Designing a minibinder against a DUF3562 domain

A largely helical protein surface that mixes hydrophobic, polar and charged groups poses a double problem. A binder must fit closely enough to displace water, yet compensate any polar group it buries with a new partner. Here that surface belongs to a DUF3562 domain-containing protein from Intrasporangiaceae, and the binder has 77 residues. Every structure and binding outcome discussed here is a computational prediction, not a measurement.

The target sequence is: MFTINVDHVVTNIAADLCVRYPQVACERIEAMVATARERMEATNTHPEFLAPLIEHAVRIELHDLAGAPVPPTSATC

The starting binder is: SVISEAKIERVIELLKEALAGHEDLVDSLRAPVTKALSRAKSPKEGREIILSLWNAVRAFGFVKDEAKYEEIMKVLS

The predicted pose of the binder on its target:
Amino acid sequence: MFTINVDHVVTNIAADLCVRYPQVACERIEAMVATARERMEATNTHPEFLAPLIEHAVRIELHDLAGAPVPPTSATC
Amino acid sequence: SVISEAKIERVIELLKEALAGHEDLVDSLRAPVTKALSRAKSPKEGREIILSLWNAVRAFGFVKDEAKYEEIMKVLS
């Protein structure tokens, strides 16, 4: 089961990320958001937490794609 | 409200500790969590809201310190 507004939330998140990350194909961003939505739907959580969780999960993946920064290696000191 | 602002702030602090490395997510969650807890009509309702959030953040793999769940529940007891 899904909430009534999840499609609207997913569409808005994908549109915003496509604008902010033009170096990543929009269809790829849409796939990432759809995967995060599936994970969210499996938890059956409060809908007001939906947007921050999906956006955060996808932003982590976009960070990896957008030009993989040097991993933080200083934590081993 | 039934859940004091001090308790809500303590819950946010504990969430930041539980989700170490995802502090920006907790910052994004502050507003909806604060609103939901401030509208809760009992401590039990507050605990149900946090359980819902916890299940979602755990499903995405963001939880670093599972023991913080019990500390949060004590704050909302």

The binder uses mainly its second and third helices. Its Leu29, Pro32, Val33, Ile49 and Leu53 gather around target Phe49, while its Ser52 hydrogen-bonds to a target loop at Thr45 and His46. Each candidate is compared with the parent sequence, the best design so far, and its mutations are carried forward only if it improves on that parent.

The first candidate combines L25N in helix 2 with F60W in helix 3, and is a poorer predicted binder. Binder Leu25 lies against target Pro52, Leu53 and His56, whereas the polar asparagine reaches only His56. Tryptophan keeps the phenylalanine's contacts with target Ala36, Arg39, Met40 and Ala57. Lost hydrophobic packing at position 25 is a plausible cause, although the mutations are not separated.

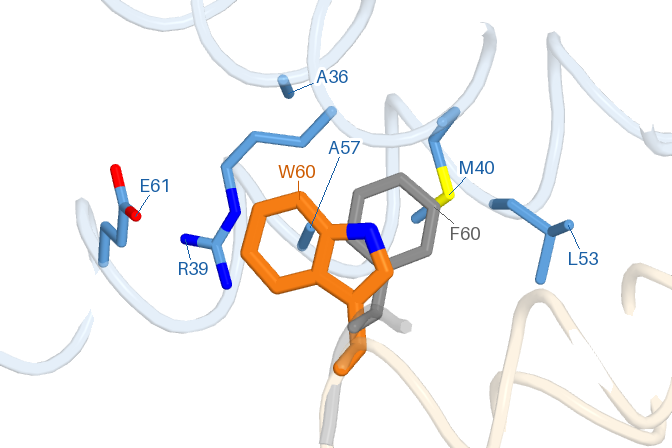
F60W near target Arg39, Met40 and Ala57, with the old side chain gray, the new one orange and target residues blue. In every panel, a dashed line is a polar contact in that particular model; the description keeps to bonds found in a majority of the models.

Pairing L25H with S28M in helix 2 is expected to reduce affinity. Histidine retains the leucine's partners, and methionine rests on target Pro52, which serine only grazed. However, binder Leu29 loses contact with target Phe49, so the new side chains may disturb neighboring packing.

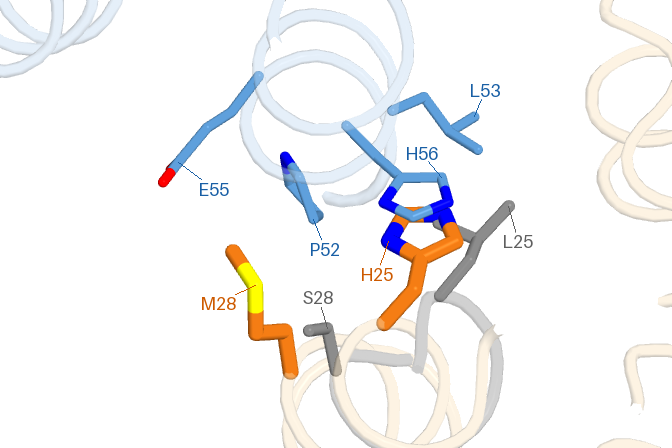
L25H and S28M beside target Pro52, Leu53 and His56.

The candidate carrying L25Q and L29W underperforms severely in silico. In the parent, these leucines together cover target Phe49, Pro52, Leu53 and His56. The variant has no reliably modelled binding position, so we can only suppose that added polarity, added bulk or both spoil the fit.

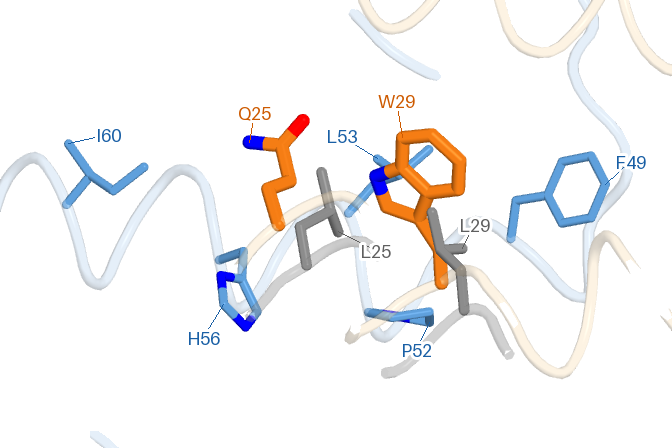
L25Q and L29W with target Phe49, Pro52, Leu53 and His56.

K35Y in helix 2, together with F60E, gives a better predicted binder. Tyrosine meets target Phe2, where lysine had no persistent partner. Glutamate gives up target Ala36 and Ala57, but stays against Met40 and Arg39 and forms a salt bridge with the arginine. Nearby contacts also shift, with binder Ser52 gaining a hydrogen bond to target Asn44. Either aromatic packing or charge pairing could explain the gain, and both mutations enter the parent sequence.

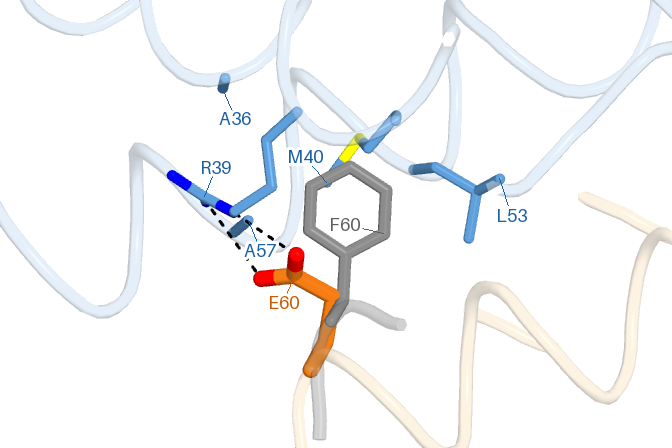
F60E beside target Arg39 and Met40.

Next, L29K with N55Y is expected to reduce affinity sharply. In the parent, Leu29 sits against target Phe49 and Pro52, while Asn55 in helix 3 just brushes target Thr43. The variant cannot be placed with confidence. Burying a lysine charge among hydrophobic groups would be costly, but the tyrosine may contribute too.

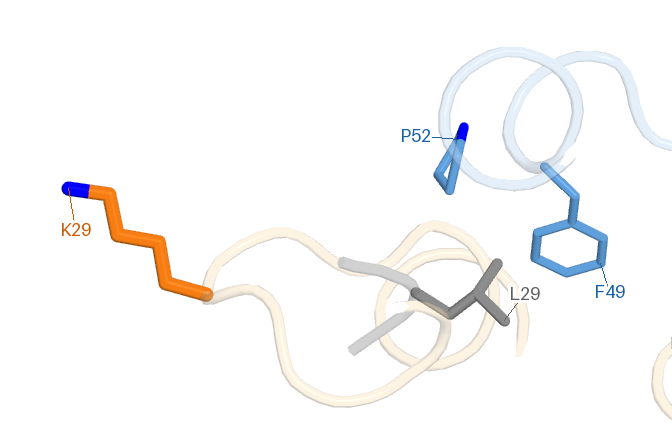
L29K near target Phe49 and Pro52, with the variant laid onto the earlier design's pose.

Reverting a single position with Y35K leaves predicted affinity about the same. The contact with target Phe2 disappears at no evident cost, which suggests that F60E supplied most of the earlier gain. A visible contact need not be an important one. The parent keeps Tyr35.

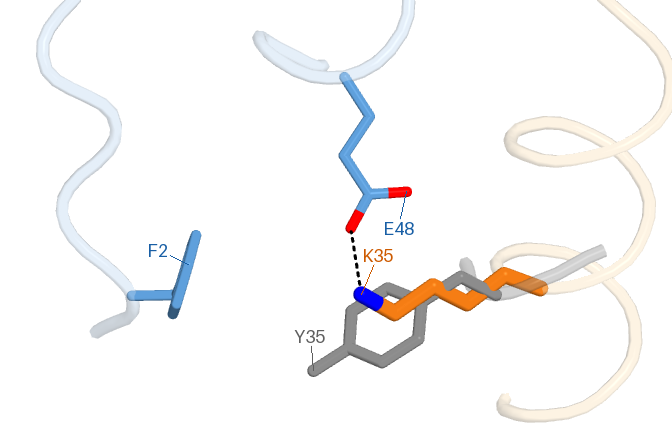
Y35K with target Phe2 and Glu48.

L25M performs on a par with the parent in silico. Methionine holds on to target Leu53 and His56, though not Pro52. Another flexible hydrophobic side chain apparently serves here, but without an improvement Leu25 stays.

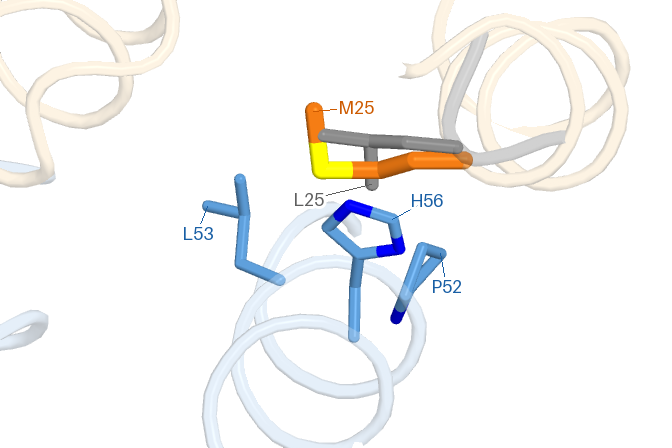
L25M beside target Pro52, Leu53 and His56.

Combining L29P with A56S in helix 3 produces a much poorer predicted binder. Serine hydrogen-bonds to target Thr43 and Asn44 and contacts Leu53, all of which alanine scarcely reached. Proline loses the leucine's target contacts, and binder Ser28 and Tyr35 lose their packing as well. Because proline lacks the backbone hydrogen that a helix needs, distortion of helix 2 may mask any benefit from serine.

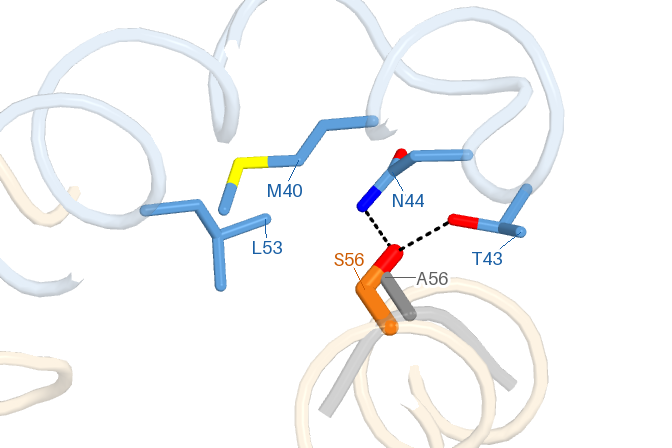
A56S among target Thr43, Asn44 and Leu53.

A36L, in helix 2, is expected to enhance affinity. Alanine hardly reaches target Glu48 and Phe49, whereas leucine settles against both and against target His46. The longer side chain probably fills spare room at the edge of the hydrophobic cluster. Leu36 joins the parent sequence.

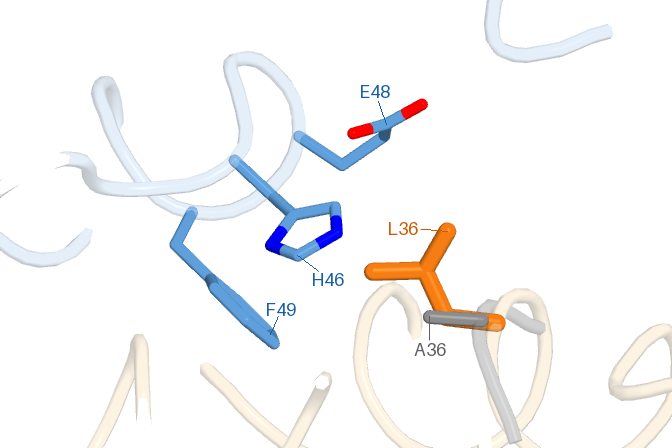
A36L with target His46, Glu48 and Phe49.

A candidate with L36Y and F62L underperforms in silico. Tyrosine preserves the contacts of binder Leu36 and adds a hydrogen bond to target Glu48. In the loop after helix 3, binder Phe62 spans target His56, Ala57 and Ile60, but leucine retains only His56. That lost coverage may outweigh the new bond, though the tyrosine could carry its own cost.

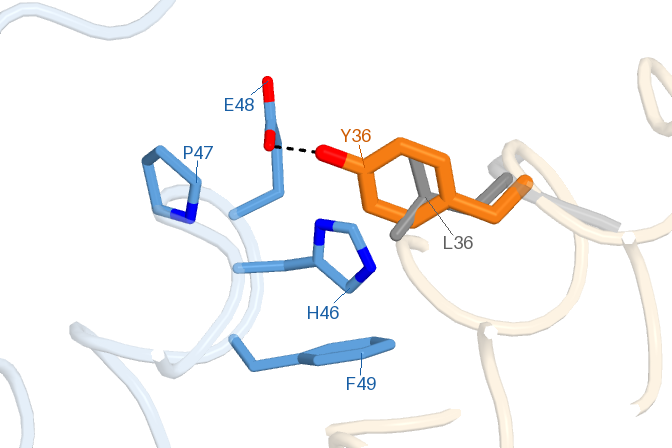
L36Y near target His46, Glu48 and Phe49.

On its own, L29F makes a poorer predicted binder. The ring keeps target Phe49 and Pro52 and also reaches Leu53. Meanwhile binder His22, Leu25 and Ser28 lose their packing against target His56, Leu53 and Pro52, respectively. The larger residue seems to gain contact at its neighbors' expense, so hydrophobicity alone is not enough here.

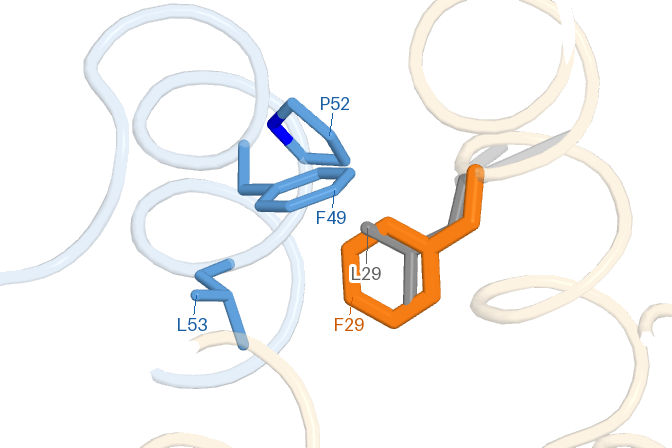
L29F beside target Phe49, Pro52 and Leu53.

With A56T, the candidate outperforms its parent in silico. Where alanine made only glancing contact, threonine packs against target Met40, Asn44 and Leu53, and hydrogen-bonds to Thr43 and the Asn44 backbone. Binder Asn55 also comes to rest on target Thr43. Having both a methyl and a hydroxyl group plausibly suits this boundary between hydrophobic and polar surface. Thr56 is carried forward.

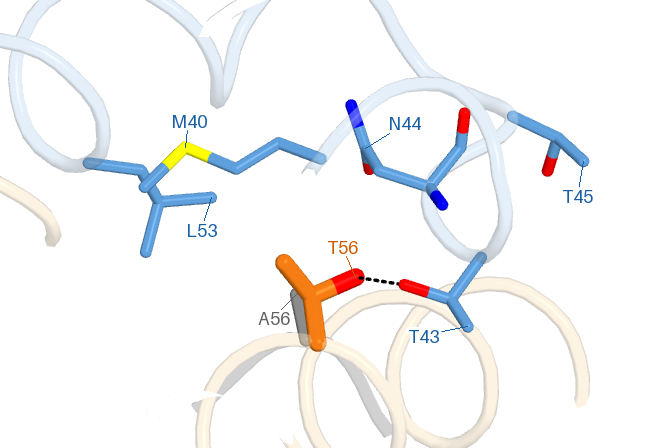
A56T among target Met40, Thr43, Asn44 and Leu53.

Changing the same position again, T56K is expected to reduce affinity. Lysine still touches target Leu53 and bonds to the Thr43 backbone, but it gives up Met40 and Asn44. A long, charged chain appears unable to reproduce the compact fit of threonine.

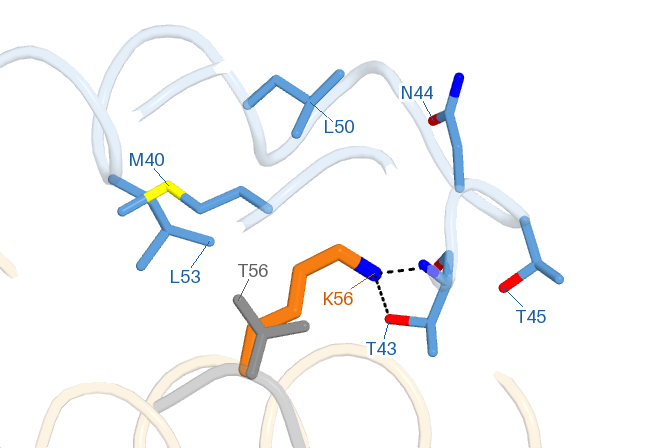
T56K with target Met40, Thr43, Asn44 and Leu53.

V33W, in helix 2, yields a far poorer predicted binder. Both valine and tryptophan contact target Phe49, so the contacts do not explain the drop. One possibility is that the large indole ring crowds an already well-filled space.

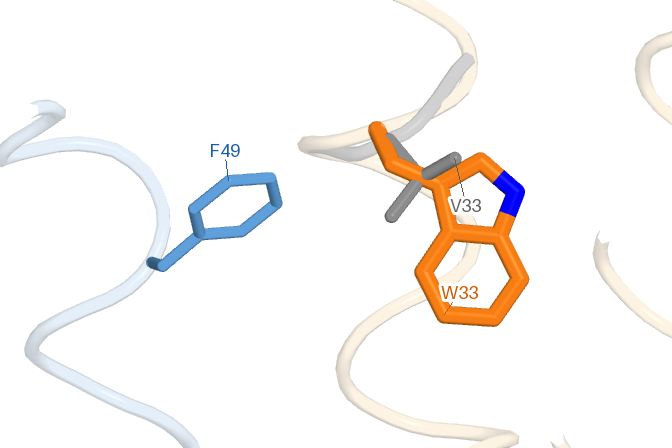
V33W next to target Phe49.

The binder mutation E48Y, in helix 3, makes no appreciable difference in silico. Glutamate has no lasting target contact, and tyrosine merely skims target His46. The position is probably too peripheral to matter much, and the glutamate remains.

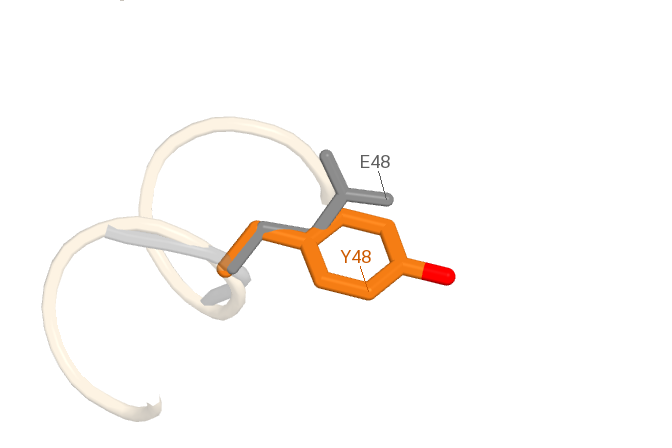
E48Y on the binder, with no target residue close enough to be drawn.

Introducing A31E in helix 2 along with E60R is expected to reduce affinity greatly. The binder adopts a different pose: its residue 31 moves from the fringe of target Phe2 onto Thr43, and its residue 60 trades the salt bridge with target Arg39 for one with target Glu48. Repulsion between the arginines may disfavor the original arrangement, although A31E could share the responsibility.

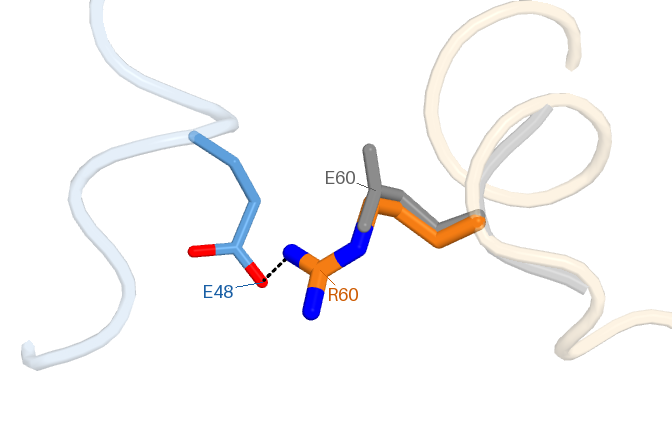
E60R and target Glu48, with the old binder laid onto the new pose.

D24E, early in helix 2, is an equally good predicted binder, or nearly so. Either acid forms a salt bridge with target Arg59, suggesting that this pairing tolerates a change in reach. The parent retains Asp24.

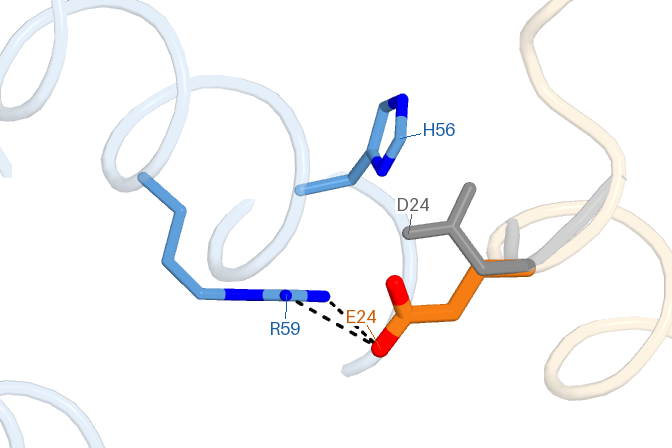
D24E near target His56 and Arg59.

Predicted affinity is essentially unchanged by A31L. Alanine only grazes target Phe2, and leucine finds no stable partner. Extra hydrophobic surface presumably offers little when it has nothing to cover, and Ala31 stays.

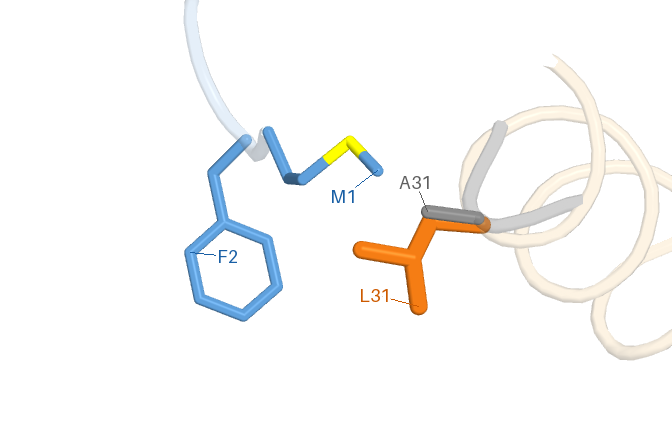
A31L with target Met1 and Phe2.

The F62W candidate roughly matches the parent in silico. Tryptophan covers target His56, Ala57 and Ile60 just as phenylalanine does, while binder Asn55 slips off target Thr43. Either aromatic ring seems adequate, and Phe62 is kept.

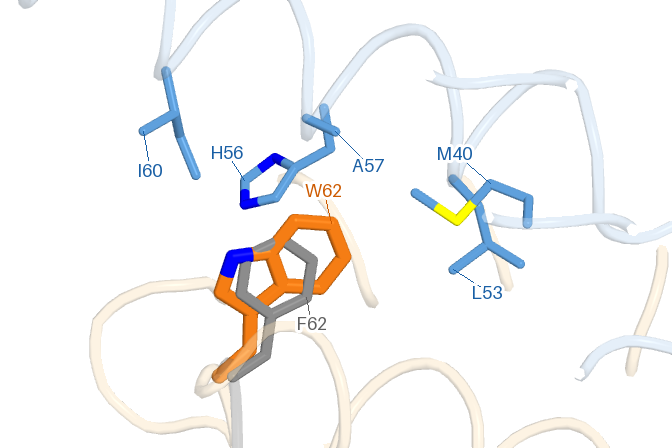
F62W beside target His56, Ala57 and Ile60.

The highest-ranked design in the series carries K35Y, A36L, A56T and F60E. It is a far better predicted binder than the starting sequence, and its interface is modelled with confidence.

Its sequence is: SVISEAKIERVIELLKEALAGHEDLVDSLRAPVTYLLSRAKSPKEGREIILSLWNTVRAEGFVKDEAKYEEIMKVLS

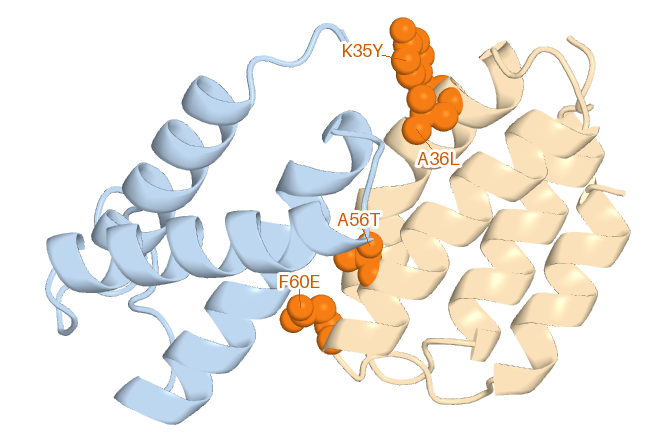
The whole final complex, with the target pale blue, the binder pale orange and side chains that differ from the start shown as orange spheres.

For this target, the predictions favor a closely fitted aliphatic surface over its Phe49, Pro52 and Leu53. On the binder, that means leucine or methionine at 25, leucine at 29 and 36, and valine at 33, supported by Ile49 and Leu53, which are not varied here. Beside the target loop, they favor threonine at binder position 56, which combines packing with hydrogen bonds alongside those of binder Ser52.

Around this center, the models favor glutamate at binder position 60 facing target Arg39, and accept either acid at 24 facing target Arg59. An aromatic ring at binder position 62 maintains coverage of target His56, Ala57 and Ile60, while the single changes at binder positions 31, 35 and 48 matter little. The predictions argue against aromatic bulk at binder positions 29 and 33 and against lysine at 56. With less certainty, because the evidence comes from paired mutations, they also disfavor polar residues at 25, lysine or proline at 29, arginine at 60 and leucine at 62.